# A Minibinder at the Surface of a Winged Helix-Turn-Helix Domain

The target was a winged helix-turn-helix domain-containing protein from Clostridium, and the sequence shown may be one domain of it. Such domains commonly bind DNA. The binder was a 78-residue minibinder. No one measured binding here: the structures and the effects of mutation alike are the output of computational prediction.

Target sequence: MRNNAEVLSLSIDSLNYILDKLKLLDKGNIELIEFKKSIEALKTNDLKSLIINCEDDYKTKNNDKDLDYKKININYSKRTIYIDKKEVRLTPKEFDILYVLSSNRGTIFSKEEIYKAVWKTDYVVDDSNIMAHIRRLRKKIEKDPMNPEYIITIWGVGYKFN

The site centered on a target helix running from Asn129 to Lys139. It offered non-polar surface at Met131 and Ala132, and positive charge at Arg135, Arg136, Arg138 and Lys139. Beside it lay Thr153, Trp155, Gly156 and Tyr159, with Lys111 and Met146 at the edges.

Starting binder sequence: MNFKEFLKDLTVEKVNENIVKISHKKYGSIKLDAEEDGFDDEDDYFGVLLDFAANYLPSLSKEDGEKLFEKFKKELNQ

In the starting model, binder strand residue Ile30 packed on the target's Ser128 and Met131. The loop from Asp37 to Asp40 met the basic end of the target helix, and the binder's second helix, roughly Asp43 to Asn55, crossed the site toward Trp155. Each mutant below was compared with the incumbent, the best design at that point.

## 1. Asp44Glu

Asp44, on the binder's second helix, formed salt bridges with the target's Arg135 and Lys139 and packed against Lys139. The mutation kept the negative charge but lengthened the side chain. Asp44Glu was predicted to render the binder far less potent at binding the target, so the incumbent stood. The mutant's interface was not modelled with confidence, so its contacts cannot be described. The extra length may have suited this paired contact poorly.

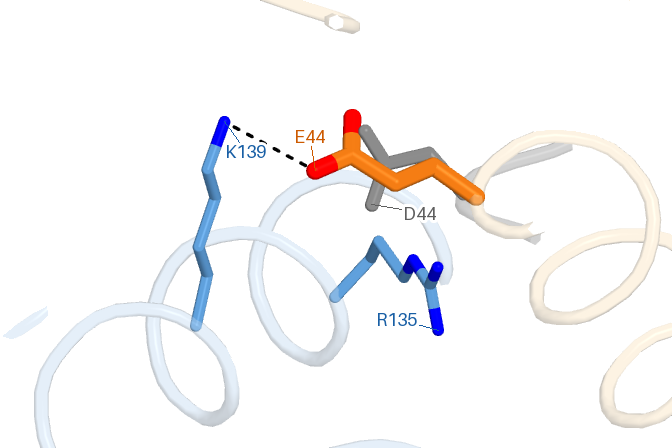
Asp44Glu, with the old side chain in gray, the new one in orange, and the target's Arg135 and Lys139 in blue. Here and below, any dashes link polar atoms that lie close in one sampled model; the text goes by what most predictions agree on, which may be fewer bonds.

## 2. Asp43Lys

Asp43 began the same helix. Its backbone hydrogen-bonded to the target's Arg135, and its side chain packed on Met146. The mutation reversed the charge. The Asp43Lys variant's affinity probably stayed level with the incumbent's, and the starting design was retained. Lys43 kept the backbone hydrogen bond but lost the packing on Met146. The side chain's charge apparently mattered little here.

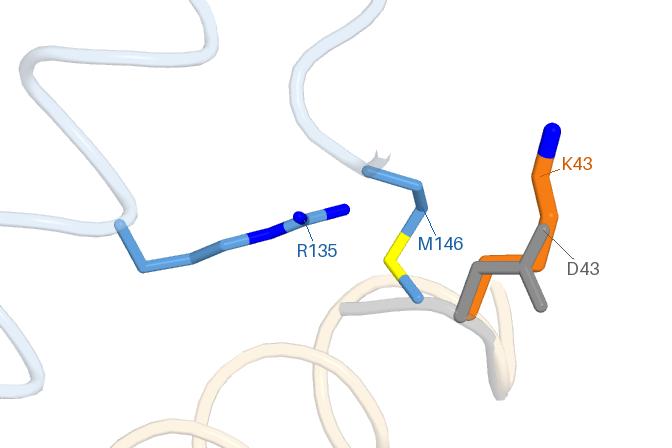
Asp43Lys beside the target's Arg135 and Met146.

## 3. Asp51Glu

Asp51 sat mid-helix, deep in the site. It formed a salt bridge with the target's Arg138, hydrogen-bonded to Thr153 and Tyr159, and packed on Met131 and Tyr159. The mutation added length without changing the charge. In silico, the Asp51Glu variant's affinity was on par with the incumbent's, which was kept. Glu51 preserved all these interactions and also packed on Thr153, while Ile30 lost its contact with Ser128. Retaining the acid probably explains the small effect.

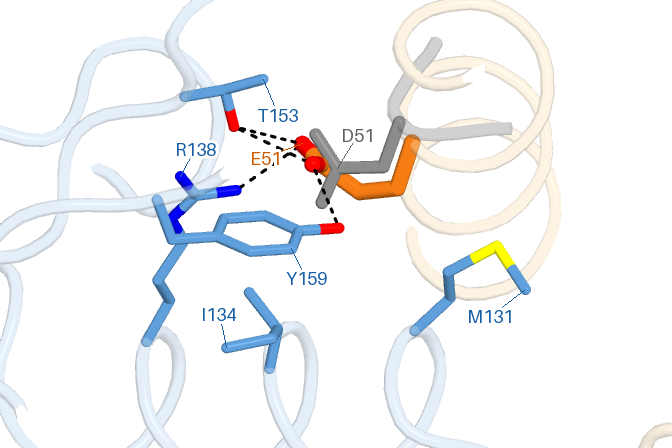
Asp51Glu among the target's Met131, Ile134, Arg138, Thr153 and Tyr159.

## 4. Leu32Gln

Leu32, on the binder's third strand, made only slight contact with the target's Ala132. The mutation replaced a non-polar side chain with a polar one. The Leu32Gln mutant was predicted to bind the target far less avidly than the incumbent, which remained in place. No reliable arrangement emerged for Gln32. So light a contact does not account for so large a loss; a polar group may have been unwelcome in the binder itself.

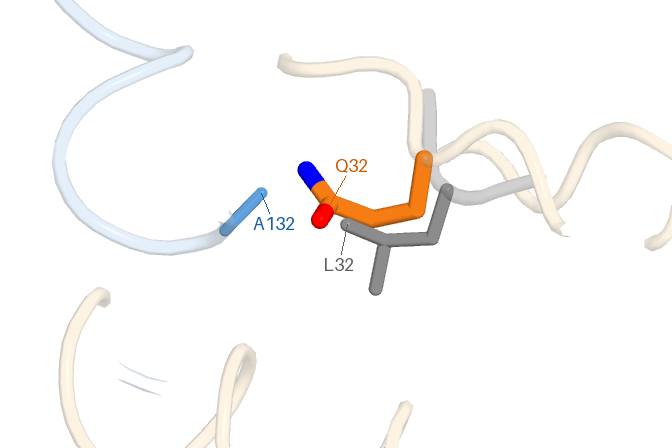
Leu32Gln near the target's Ala132.

## 5. Phe39Gln

Phe39, in the binder's loop, packed on the target's Arg135. The mutation exchanged its aromatic ring for a polar amide. Phe39Gln was predicted to render the binder much less potent at binding the target, and the incumbent was unchanged. The mutant's pose was too uncertain to interpret. Loss of the non-polar ring is the likeliest cause.

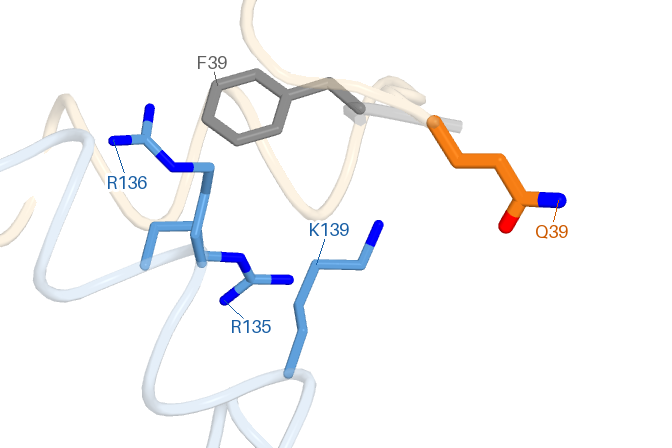
Phe39Gln, laid onto the earlier design's pose, with the target's Arg135, Arg136 and Lys139.

## 6. Phe39Leu

The same Phe39, still packed on the target's Arg135, was next replaced by a smaller, non-aromatic but still non-polar residue. The Phe39Leu variant's affinity probably sank below the incumbent's, and the starting design was kept. Leu39 made only faint contact with Arg135, although Asp37 now packed on Ala132. The smaller side chain presumably covered Arg135 less well.

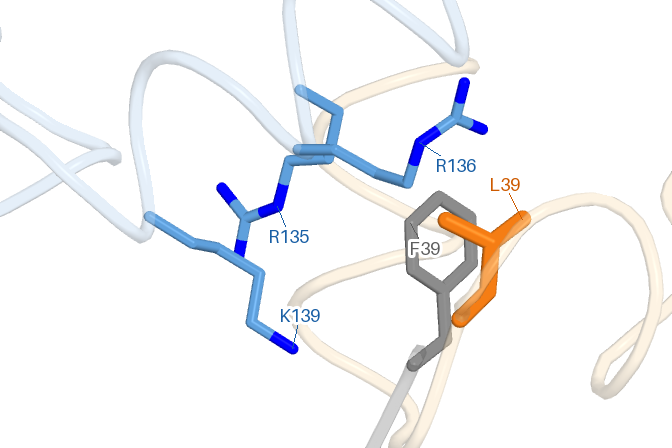
Phe39Leu with the target's Arg135, Arg136 and Lys139.

## 7. Asp51Ala

This mutation returned to Asp51, with its salt bridge to the target's Arg138, its hydrogen bonds to Thr153 and Tyr159, and its packing on Met131 and Tyr159. Alanine removed the acid altogether. In silico, the Asp51Ala variant's affinity declined greatly relative to the incumbent's, which stood. The model gave no trustworthy view of the altered interface. Alanine cannot replace the charge or the side-chain hydrogen bonds, which probably explains the loss.

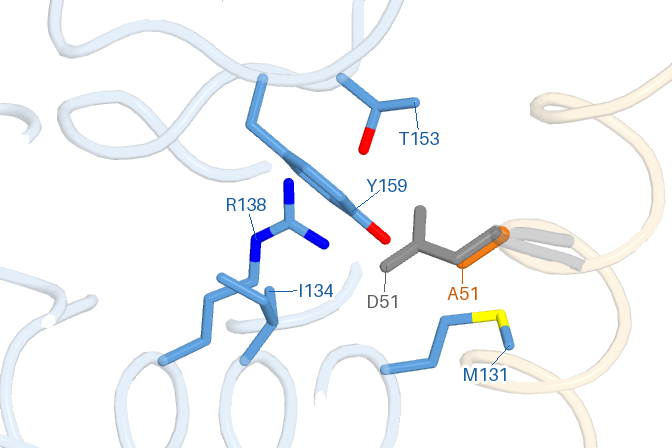
Asp51Ala, laid onto the earlier design's pose, with the target's Met131, Ile134, Arg138, Thr153 and Tyr159.

## 8. Leu50Phe

Leu50, on the second helix, packed on the target's Trp155. The mutation offered a larger, aromatic side chain to that aromatic neighbor. The Leu50Phe mutant was predicted to bind the target less avidly than the incumbent, which was retained. The new contacts could not be modelled dependably. Phenylalanine's added bulk may have been hard to accommodate.

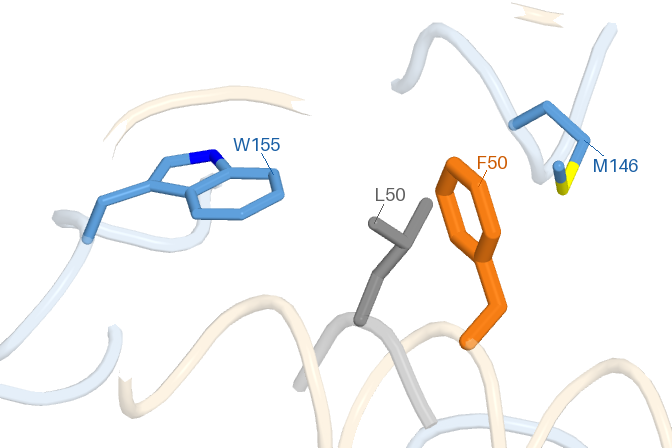
Leu50Phe near the target's Met146 and Trp155.

## 9. Ala54Lys

Ala54, near the end of the second helix, packed on the target's Trp155, and its backbone hydrogen-bonded to the backbone of Gly156. The mutation introduced a long, positively charged side chain. Ala54Lys was predicted to render the binder less potent at binding the target, and the incumbent held. Lys54 kept both interactions and added packing on Thr153, while Asn55 gained a hydrogen bond to Tyr159. However, Leu50 and Ala53 lost their packing on Trp155, and Asp51 lost its packing on Met131. The larger side chain probably disturbed its neighbors.

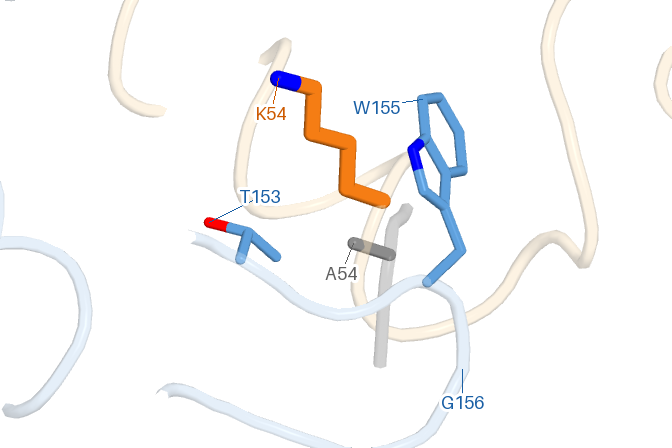
Ala54Lys with the target's Thr153, Trp155 and Gly156.

## 10. Val48Phe

Val48, on the second helix, packed on the target's Arg135. The mutation enlarged this non-polar side chain. The Val48Phe variant's affinity probably sank below the incumbent's, so the starting design was kept. Phe48 reached both Met131 and Arg135, and the backbones of Asp37 and Gly38 gained hydrogen bonds to Arg135. In exchange, Asp43 lost its backbone hydrogen bond to Arg135, Ile30 its packing on Met131, and Leu50 its packing on Trp155. The added bulk may have displaced other useful contacts.

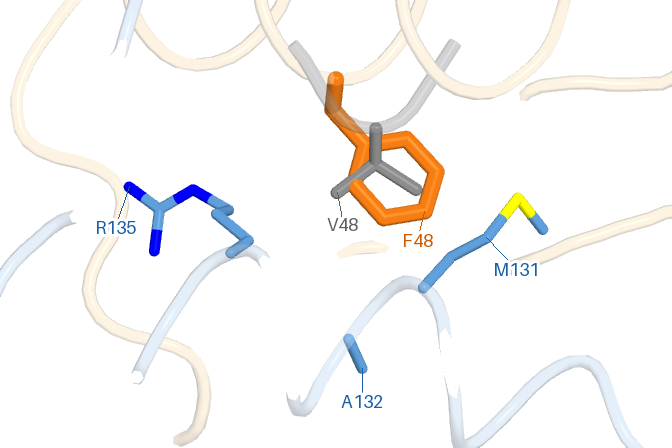
Val48Phe with the target's Met131, Ala132 and Arg135.

## 11. Ala54Phe

The small Ala54, packed on the target's Trp155 and joined by its backbone to that of Gly156, was now replaced by a large aromatic residue. In silico, the Ala54Phe variant's affinity declined sharply relative to the incumbent's, which did not change. The position of Phe54 could not be assigned with confidence. Size is again a plausible cause, since the site held alanine closely.

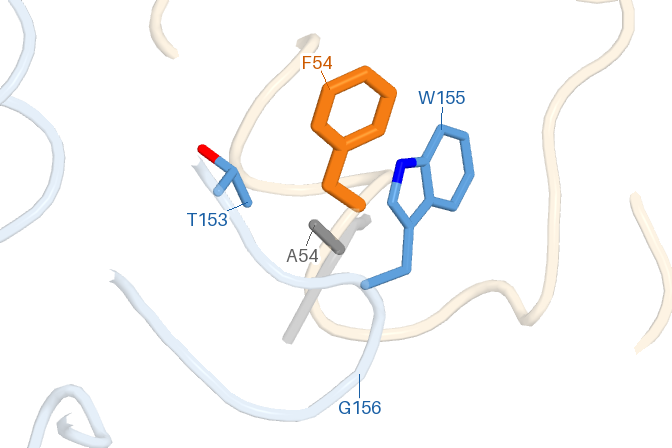
Ala54Phe with the target's Thr153, Trp155 and Gly156.

## 12. Asp37Phe

Asp37, in the binder's loop, formed a salt bridge with the target's Arg136. The mutation gave up that charge for an aromatic ring. The Asp37Phe mutant was predicted to bind the target more avidly than the incumbent and took its place. Phe37 packed on Asn129, Ala132 and His133, while the backbone of Glu36 gained a hydrogen bond to Arg136. The broader non-polar contact probably outweighed the lost salt bridge.

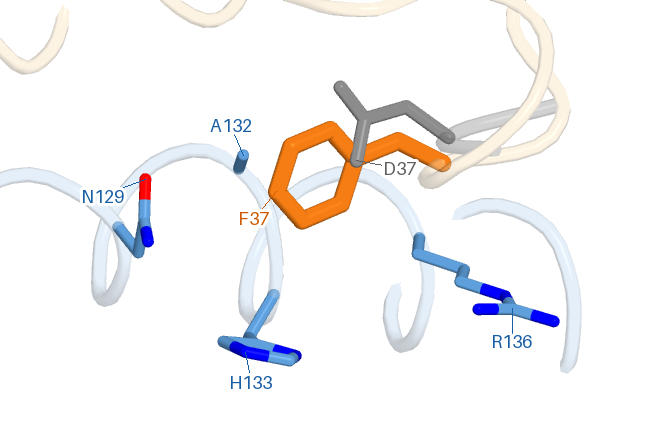
Asp37Phe with the target's Asn129, Ala132, His133 and Arg136.

## 13. Asp43Lys, with Phe37 in place

The charge reversal at Asp43 was repeated in the new incumbent. As before, Asp43 packed on the target's Met146 and hydrogen-bonded through its backbone to Arg135. Asp43Lys was predicted to render the binder neither more nor less potent at binding the target, and the Phe37 design was retained. Lys43 kept both contacts, which fits the absence of a clear effect.

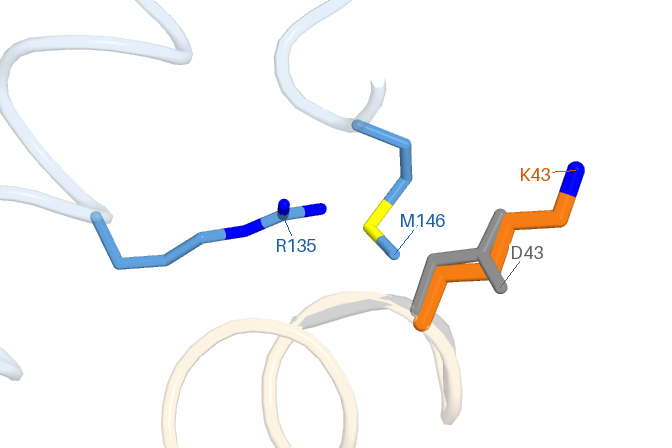
Asp43Lys in the Phe37 design, with the target's Arg135 and Met146.

## 14. Asn55Met

Asn55, near the end of the second helix, packed on the target's Lys111. The mutation replaced its polar amide with a longer, non-polar side chain. The Asn55Met variant's affinity probably rose above the incumbent's, and the design with Phe37 and Met55 became the new incumbent. Met55 still packed on Lys111 and now also on Tyr159. That additional non-polar contact probably accounts for the gain.

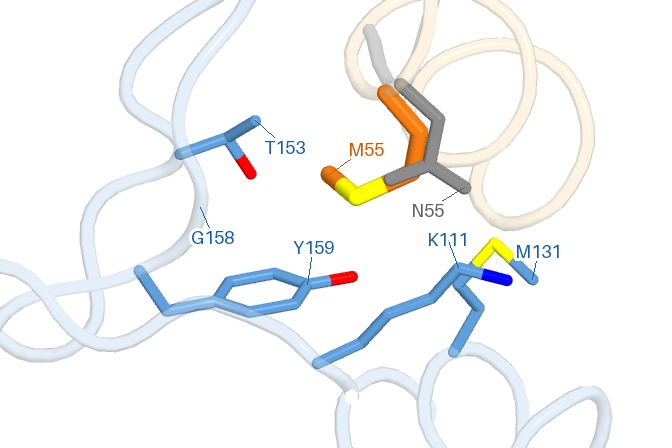
Asn55Met with the target's Lys111, Met131, Thr153, Gly158 and Tyr159.

## 15. Asp51Glu, with Phe37 and Met55 in place

Asp51 still bridged to the target's Arg138, hydrogen-bonded to Thr153 and Tyr159, and packed on Met131 and Tyr159. The mutation again lengthened the acid. In silico, the Asp51Glu variant's affinity declined greatly relative to the incumbent's, which was kept. Glu51 retained every one of those interactions and added packing on Thr153; elsewhere, only Asp43's packing on Met146 was lost. These contacts do not explain the size of the decline, or why the same mutation had been neutral in the starting design.

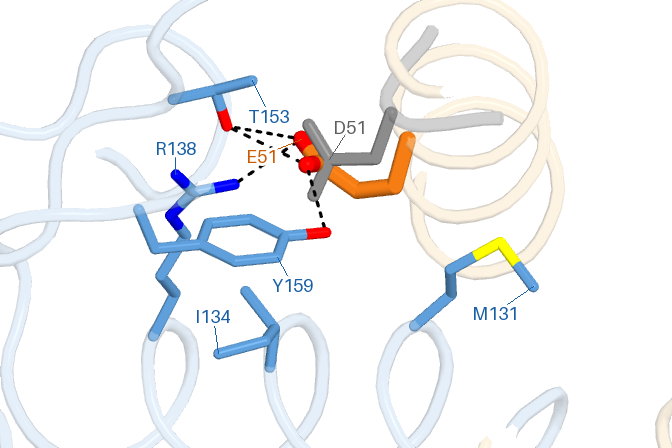
Asp51Glu in the Phe37 and Met55 design, with the target's Met131, Ile134, Arg138, Thr153 and Tyr159.

## 16. Phe39Trp

In this incumbent, Phe39 packed on the target's Ala132 and Arg135. The mutation substituted a larger aromatic residue. The Phe39Trp mutant was predicted to bind the target far less avidly than the incumbent, which was retained. Trp39 kept both contacts and added Arg136, and the backbone of Asp43 hydrogen-bonded to Arg135. Yet Phe37 shifted onto Arg136, losing Asn129 and His133, and Glu36 lost its backbone hydrogen bond to Arg136. The larger ring may have crowded the loop.

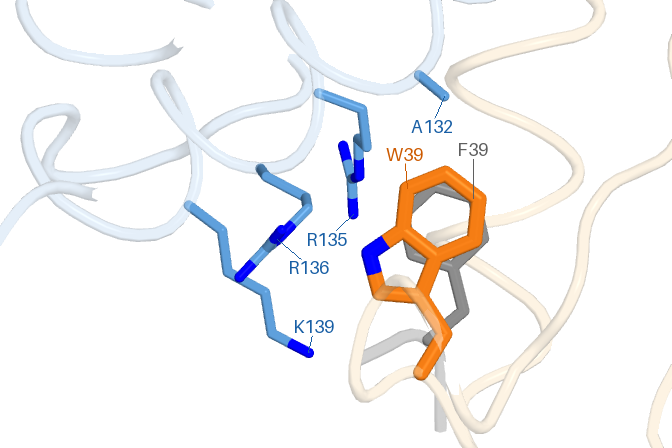
Phe39Trp with the target's Ala132, Arg135, Arg136 and Lys139.

## The Final Design

The best design carried two mutations, Asp37Phe and Asn55Met, and was predicted to bind far better than the starting design. Each was predicted to help when added, Asn55Met having been tried only with Phe37 present.

Final binder sequence: MNFKEFLKDLTVEKVNENIVKISHKKYGSIKLDAEEFGFDDEDDYFGVLLDFAAMYLPSLSKEDGEKLFEKFKKELNQ

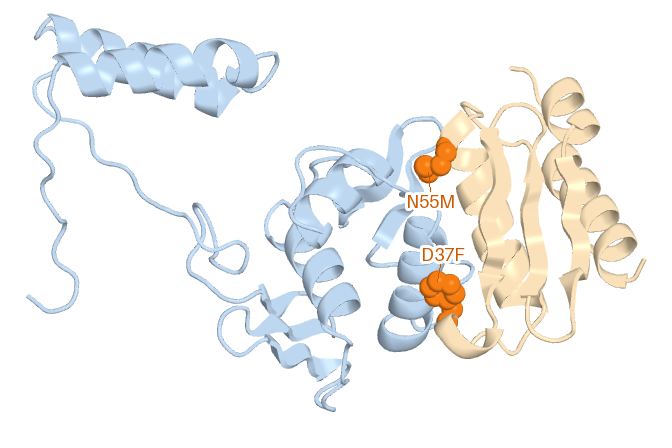
The whole final complex, with the target in pale blue, the binder in pale orange, and the side chains that differ from the start as orange spheres.

## What This Target Wants from a Binder

The predictions favor a non-polar loop against the start of the target helix. Position 37 did better with phenylalanine, over Asn129, Ala132 and His133, than with an aspartate paired to Arg136. Position 39 favored phenylalanine over glutamine, leucine and tryptophan, so both aromaticity and size seem to matter there.

The basic residues still call for well-placed acids. Aspartate at position 44 faced Arg135 and Lys139, and even glutamate was predicted to be much worse. At position 51, facing Arg138, Thr153 and Tyr159, an acid appears necessary; aspartate is the safer choice, since glutamate was neutral in one design and much worse in another. Position 43 tolerated lysine in both designs tested.

Near Trp155, the predictions favor keeping leucine at position 50 and small alanine at position 54, where both lysine and phenylalanine fared worse. Valine was likewise preferred to phenylalanine at position 48. At position 55, a long non-polar methionine reaching Lys111 and Tyr159 was better than asparagine. Glutamine at position 32 is best avoided, though its slight contact with the target leaves the reason open.